# Minibinder substitutions against ribonuclease VapC

Target, ribonuclease VapC from Rhodospirillales: MSARIVDASVAVRWFFPEPGREEALGILRSASFLAAPDLIVPEVCNVAWKKVRLGQARPDQAMDISRRLRGFFADLAPSPTIAPRAVEIALEIGHPVYDCFYVALAEQRSLPLTTADRRLAARLAGTAYKGLVQPLGCQPLG

Starting minibinder: MLDNFDKIIKNLSPEEIKEAIDKFIETLLEKEKEQDPFDLELLAFVSIFLEAYYKKMKKKKKKKKKKKKKK

Structure prediction before any mutation:
Amino acid sequence: MSARIVDASVAVRWFFPEPGREEALGILRSASFLAAPDLIVPEVCNVAWKKVRLGQARPDQAMDISRRLRGFFADLAPSPTIAPRAVEIALEIGHPVYDCFYVALAEQRSLPLTTADRRLAARLAGTAYKGLVQPLGCQPLG
Amino acid sequence: MLDNFDKIIKNLSPEEIKEAIDKFIETLLEKEKEQDPFDLELLAFVSIFLEAYYKKMKKKKKKKKKKKKKK
Repeated sequence: MSARIVDASVAVRWFFPEPGREEALGILRSASFLAAPDLIVPEVCNVAWKKVRLGQARPDQAMDISRRLRGFFADLAPSPTIAPRAVEIALEIGHPVYDCFYVALAEQRSLPLTTADRRLAARLAGTAYKGLVQPLGCQPLG
Repeated sequence: MLDNFDKIIKNLSPEEIKEAIDKFIETLLEKEKEQDPFDLELLAFVSIFLEAYYKKMKKKKKKKKKKKKKK
């Protein structure tokens, strides 16, 4: 019953013991439909690569993410179809464009965006896009 | 081992698939507390079962759309 967009901050928590991991895994248990821009794949792979460089993960963990991440999503939307709107939002709110792909997709699909990135959530709270964002761990409205 | 899951999953309802995913996640969280080296296998199972769940839910959605096209 809970279709939603998730971003890389949520997906990283599926594979790594970050604060909020239980809540992020809870989305997999309850979600009826998960979607994201396809750029989530290189974004999460890069996080995994950084963790290996820092000695915080093994190489086989990063390889597994590269092979398995797509299966977590019902839909990985092509980033080129999102990009014009993502750039418009980024210019409007003065925010880096990568995050705005997620906002743009959420808008296009009329689905909430769940994020564990408190900075992104705080940034959007003061914009026209505040109604699209559900910070990870917040109860959904009614 | 993964080859066998296609046949098992074919006979599961969407609800049964979600129950299996729920158990995989519970086990994953328990193994995280114990630092068990097999966490990667459980995440693979979650991925495979989610993919199957989405396929079954797409078939249900198509059937509902066909019913709604009736006047």

The binder's second helix lies along target Arg21 to Ala31, and its third runs past target Phe15, Asp60 to Arg68, and Phe72 to Ala74. All structures and binding effects here are computed, not measured. Substitutions are in the binder, and each variant is built on and compared with the running best, initially the starting design.

## Ser47 to Thr, Tyr54 to Leu

When Ser47 to Thr and Tyr54 to Leu are introduced, predicted binding declines. Thr47 still touches target Phe72 but loses serine's hydrogen bond to the target Arg68 backbone. Tyr54 covers target Phe72 to Ala74 and hydrogen-bonds to the backbone there, whereas the smaller leucine reaches only Ala74. Either loss could matter.

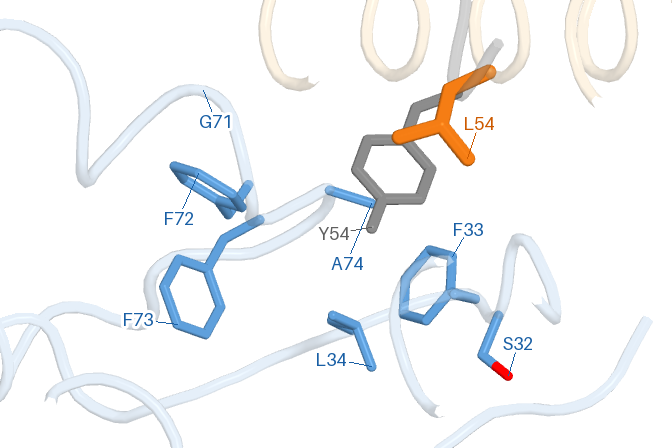
Tyr54 to Leu near target Phe72 to Ala74, with the old side chain gray, the new one orange and target residues blue. Only one of the repeated predictions is pictured each time, with dashes for its possible hydrogen bonds; the description keeps to bonds found in a majority of the models.

## Ser47 to Val, Ile48 to Ala

For Ser47 to Val with Ile48 to Ala, the predicted call is no difference. Valine trades the hydrogen bond for packing against target Gly71, keeping Phe72, so that bond appears dispensable. Ile48 only grazes target Arg68, leaving alanine little to lose. Neither is kept.

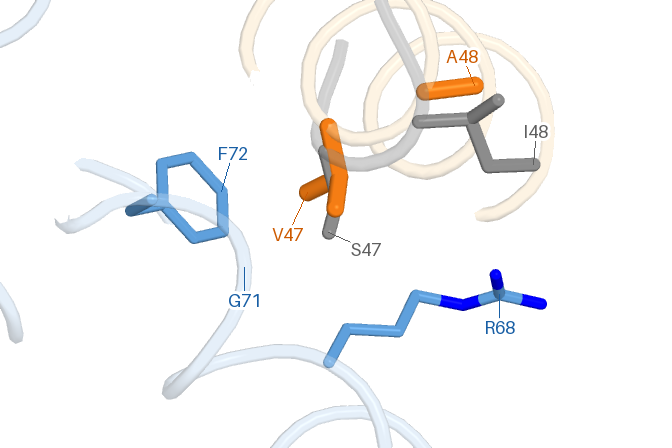
Ser47 to Val and Ile48 to Ala near target Arg68, Gly71 and Phe72.

## Lys18 to Trp, Tyr54 to Leu

Grafting Lys18 to Trp and Tyr54 to Leu onto the running best loosens its predicted grip. Tryptophan rests on target Arg29 to Ala31 but gives up lysine's hydrogen bonds to the backbone of target Leu28 and Ala31. Leu54 touches target Phe33 and Ala74, again missing Phe72 and Phe73. Leucine is a suspect, though never tested alone.

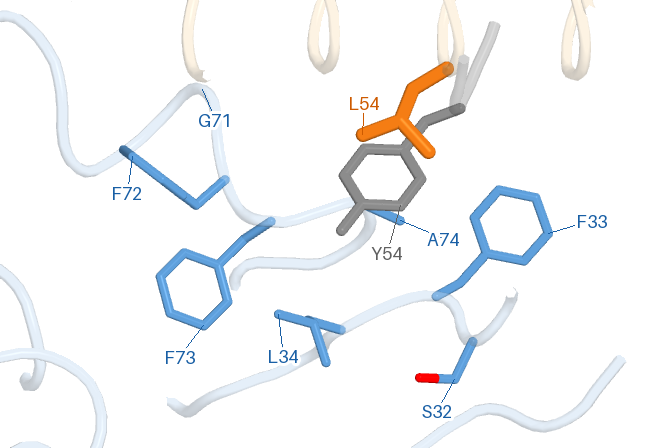
Tyr54 to Leu near target Phe33 and Phe72 to Ala74.

## Ile25 to Asp, Leu43 to Tyr, Leu50 to Trp

With Ile25 to Asp, Leu43 to Tyr and Leu50 to Trp, binding is expected to weaken sharply, and the binder cannot be placed reliably. The original residues pack against target Leu25 and Leu28, Phe15, and Phe72, respectively. A charge in this greasy patch, or crowding by the larger rings, could be responsible.

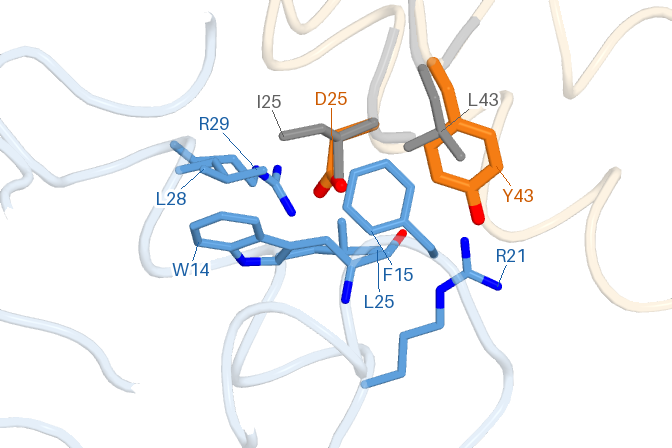
Leu43 to Tyr and Ile25 to Asp, overlaid on the earlier pose, near target Phe15, Leu25 and Leu28.

## Glu32 to Asp, Leu50 to Met

When Glu32 to Asp and Leu50 to Met are introduced, predicted binding improves. The shorter aspartate keeps the salt bridge to target Arg21 and now also packs against it. Flexible methionine contacts target Leu28, whereas leucine lies on Phe72. Either may give a closer fit, and both enter the running best.

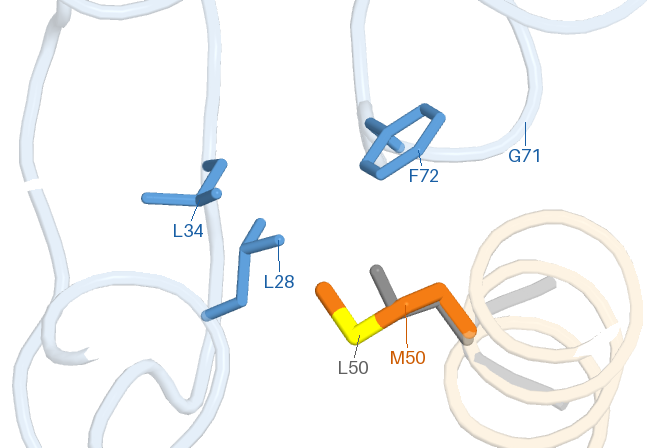
Leu50 to Met near target Leu28 and Phe72.

## Ile21 to Leu, Ala44 to Pro, Tyr53 to Thr

For Ile21 to Leu, Ala44 to Pro and Tyr53 to Thr, the predicted call is much worse, with no dependable bound arrangement. Ile21 only brushes target Leu28, while Ala44 sits against target Arg68 and Tyr53 against Ser32. Proline lacks the backbone NH that a helix needs, making distortion of the third helix a plausible cause.

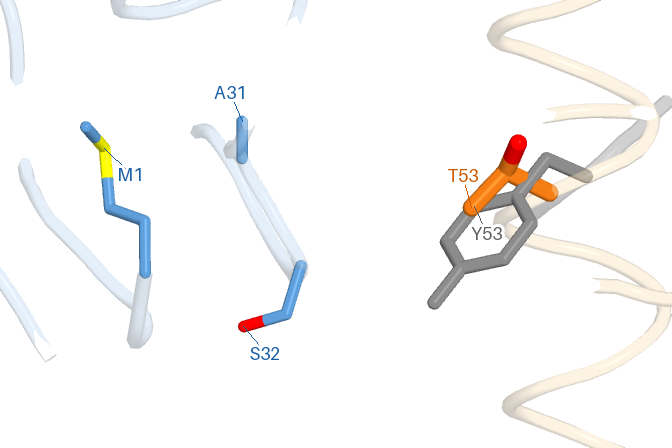
Tyr53 to Thr near target Met1, Ala31 and Ser32.

## Phe38 to Glu, Leu40 to Tyr

Grafting on Phe38 to Glu and Leu40 to Tyr leaves the predicted grip about the same. In the binder's loop, glutamate abandons phenylalanine's packing on target Phe16 and Pro17. Tyr40 keeps target Gln61 and exchanges Asp60 for Ile65. New contacts from binder Leu43 and Met50 may offset the loss. The running best stands.

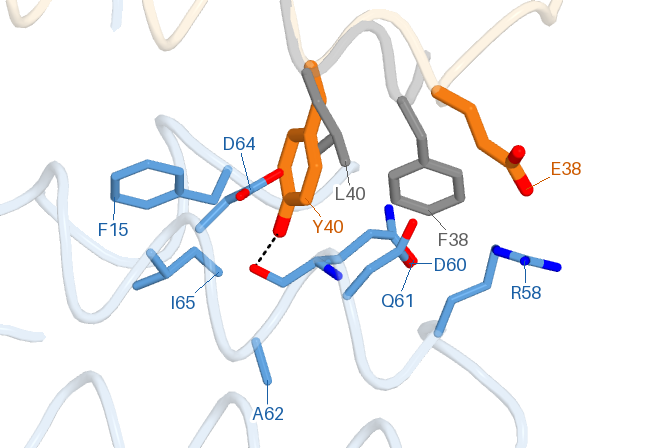
Leu40 to Tyr and Phe38 to Glu near target Arg58, Gln61 and Ile65.

## Glu26 to Asp, Phe38 to Ile, Ala44 to Gly

If Glu26 to Asp, Phe38 to Ile and Ala44 to Gly are introduced, binding is expected to improve. Asp26 preserves the salt bridge to target Arg29. Ile38 keeps target Phe16 and Pro17 and swaps Gln61 for Arg21, while Gly44 hardly meets target Arg68. Smaller side chains may let the helices settle closer, since binder Leu28, Leu43 and Met50 gain contacts. All three are carried forward.

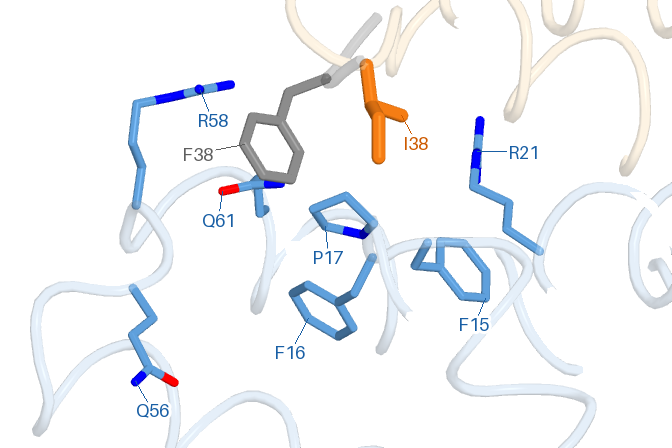
Phe38 to Ile near target Phe16, Pro17, Arg21 and Gln61.

## Glu51 to Ser, Tyr54 to Phe

When Glu51 to Ser and Tyr54 to Phe are introduced, predicted binding improves. Position 51 holds target Gly71 through a backbone-to-backbone hydrogen bond, which serine retains. Phe54 loses tyrosine's hydrogen bonds to the target backbone and its Phe72 contact, but spreads over target Ser32, Phe33, Leu34, Phe73 and Ala74. The ring seems to matter more than the hydroxyl. Both join the running best.

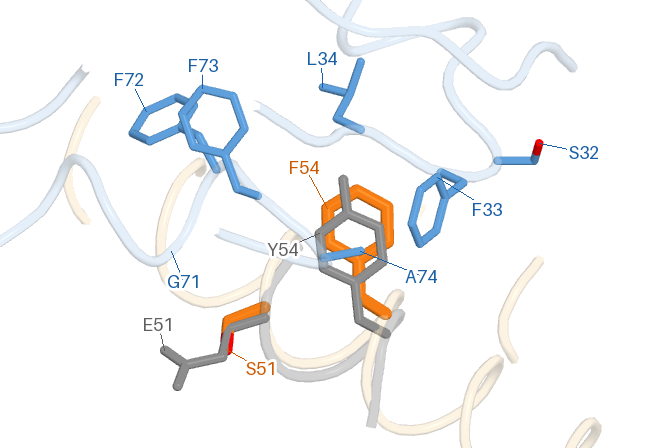
Tyr54 to Phe and Glu51 to Ser near target Ser32 to Leu34 and Gly71 to Ala74.

## Leu28 to Tyr, Met50 to Thr, Lys67 to Ser

For Leu28 to Tyr, Met50 to Thr and Lys67 to Ser, the predicted call is much worse. Binder Leu28 scarcely reaches the target, whereas tyrosine hydrogen-bonds to target Arg21 and the Trp14 backbone. Thr50 touches target Phe72 instead of Leu28, and position 67 has no lasting contact either way. The contacts do not explain so large a drop.

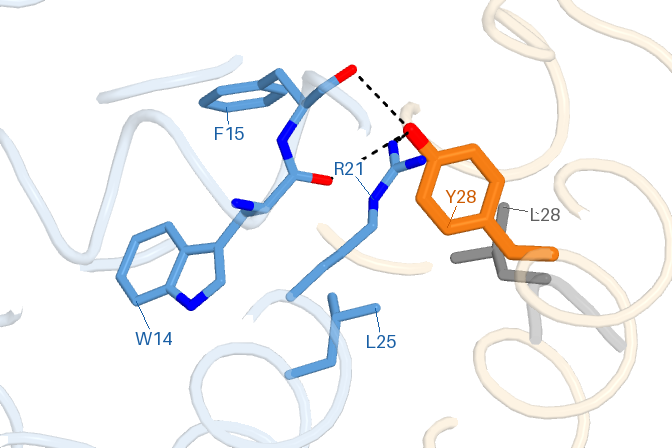
Leu28 to Tyr near target Trp14, Arg21 and Leu25.

## Asp22 to Glu, Ile38 to Phe, Ser47 to Glu

Grafting on Asp22 to Glu, Ile38 to Phe and Ser47 to Glu loosens the predicted grip. Glu22 touches target Arg29 but loses the salt bridge, and Phe38 meets target Gln61 rather than Pro17. Glu47 replaces the hydrogen bond to the target Arg68 backbone with a salt bridge, which apparently does not compensate for the other changes.

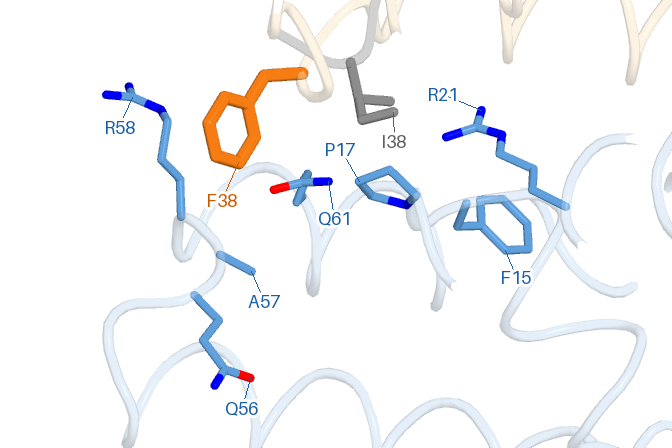
Ile38 to Phe near target Pro17 and Gln61.

## Leu43 to Ala, Gly44 to Thr, Ser47 to Tyr

With Leu43 to Ala, Gly44 to Thr and Ser47 to Tyr, binding is expected to weaken greatly. Alanine is too short to keep leucine's contact with target Phe15. Thr44 and Tyr47 both lie against target Arg68, without serine's hydrogen bond. Losing a hydrophobic anchor while adding bulk nearby may unseat the helix.

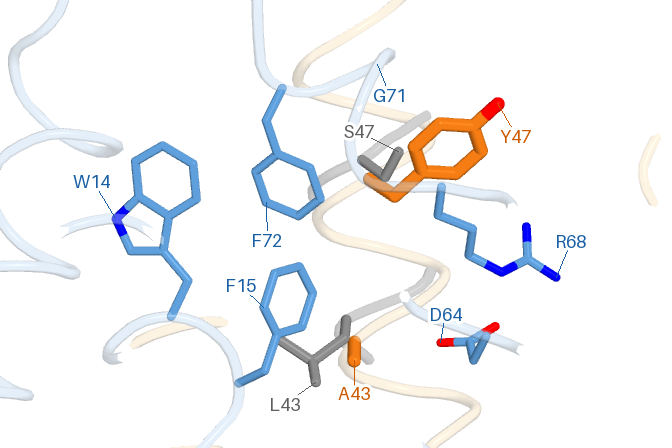
Ser47 to Tyr and Leu43 to Ala near target Phe15, Arg68 and Phe72.

## Leu40 to Gln, Met50 to Thr

When Leu40 to Gln and Met50 to Thr are introduced, predicted binding declines. Glutamine gives up packing on target Asp64 but hydrogen-bonds to target Arg58 and the Asp60 backbone. Threonine again contacts target Phe72 rather than Leu28, and as a short, polar residue it probably fills this hydrophobic spot poorly.

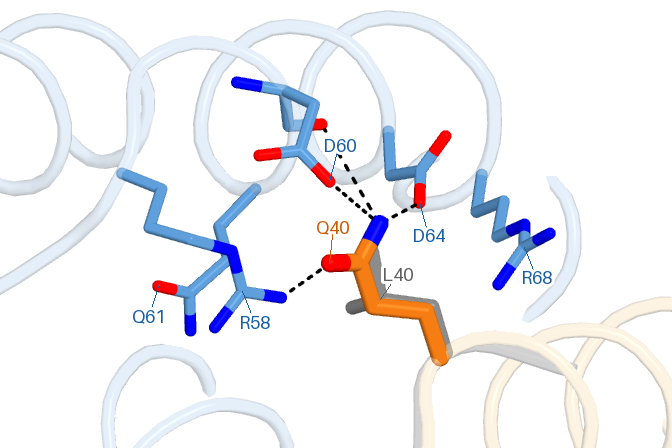
Leu40 to Gln near target Arg58, Asp60, Gln61 and Asp64.

## Leu43 to Lys, Gly44 to Ser, Ile48 to Leu

For Leu43 to Lys, Gly44 to Ser and Ile48 to Leu, the predicted call is much worse. Lysine keeps contact with target Phe15 and hydrogen-bonds to its backbone, but brings a positive charge close to target Arg21. That repulsion may outweigh Ser44's new hydrogen bonds to target Asp64 and Arg68. Position 48 remains marginal.

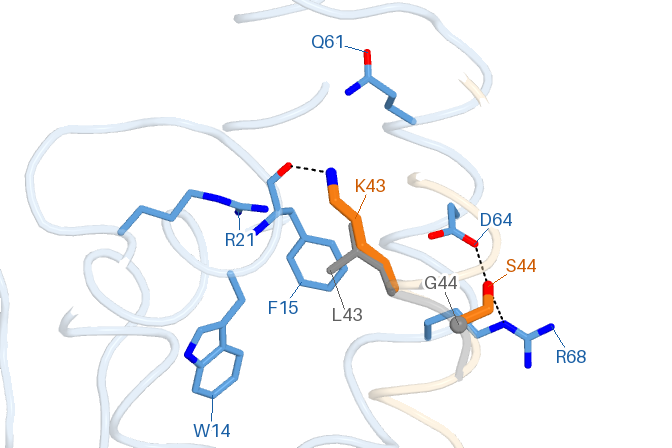
Leu43 to Lys and Gly44 to Ser near target Phe15, Arg21, Asp64 and Arg68.

## Leu40 to Gln, Tyr53 to Phe

Grafting on Leu40 to Gln and Tyr53 to Phe leaves the predicted grip essentially unchanged, and neither is kept. Gln40 again hydrogen-bonds to the target Asp60 backbone, while Phe53 keeps target Ser32 and adds Met1. Unless Phe53 masks a cost, glutamine is tolerated, which points to Thr50 in the earlier pairing.

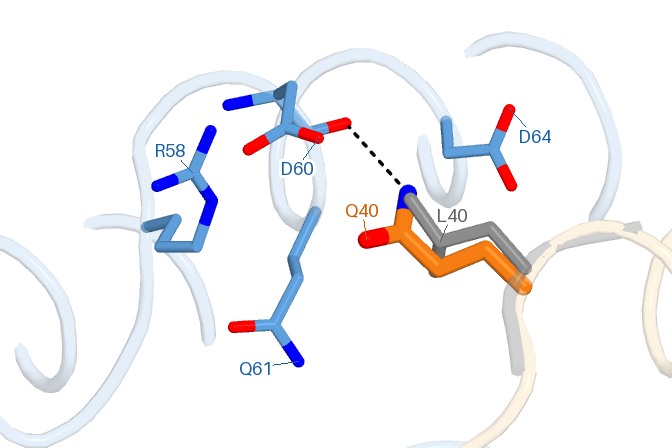
Leu40 to Gln near target Asp60 and Gln61.

## Leu29 to Met, Ile38 to Arg, Ile48 to Leu

If Leu29 to Met, Ile38 to Arg and Ile48 to Leu are introduced, binding is expected to weaken. Met29 covers target Glu22 and Leu25 as leucine does, and Leu48 is out of contact. Arg38 loses target Pro17, and binder Asp32's salt bridge to target Arg21 disappears, perhaps disturbed by the added positive charge.

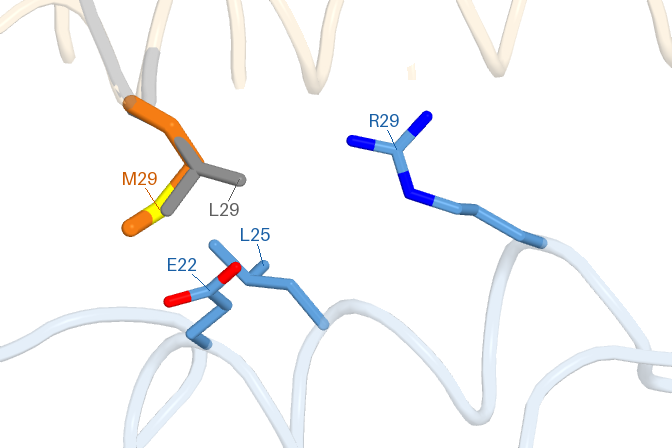
Leu29 to Met near target Glu22, Leu25 and Arg29.

## What the target wants from a binder

The overall best carries Asp26, Asp32, Ile38, Gly44, Met50, Ser51 and Phe54. It has a confidently modelled interface and is predicted to bind far better than the start.

Final sequence: MLDNFDKIIKNLSPEEIKEAIDKFIDTLLEKDKEQDPIDLELLGFVSIFMSAYFKKMKKKKKKKKKKKKKK

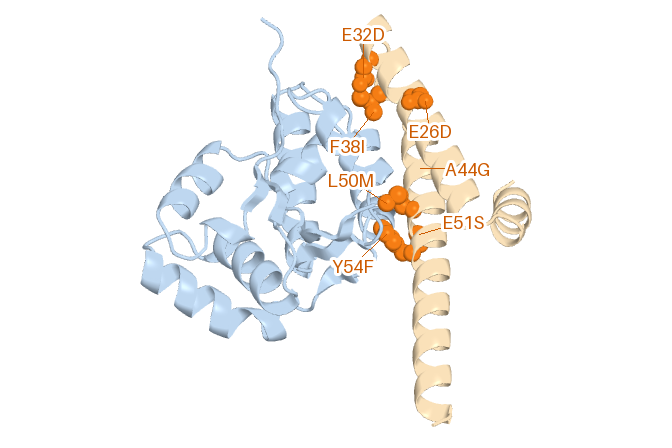
The final complex, with the target pale blue, the binder pale orange and side chains that differ from the start as orange spheres.

Because substitutions come in groups, individual preferences are inferences. The predictions favor hydrophobic side chains along the interface: binder Ile25 and Leu29 on target Leu25, Ile38 on Pro17, Leu43 on Phe15, Met50 on Leu28, and an aromatic ring at 54 between target Phe33 and Phe73.

Around these, they favor short acids, with binder Asp22 and Asp26 pairing with target Arg29 and Asp32 with Arg21, while binder Lys18 hydrogen-bonds to the target backbone. Small residues suit binder positions 44, 47 and 51, facing target Arg68 to Phe72. Position 40 appears more permissive.

The predictions argue against replacing Leu43, placing positive charge at 38 or 43, adding bulk or proline at 44, large residues at 47, threonine at 50 and leucine at 54. Extra hydrogen bonds or salt bridges alone are no assurance of better predicted binding.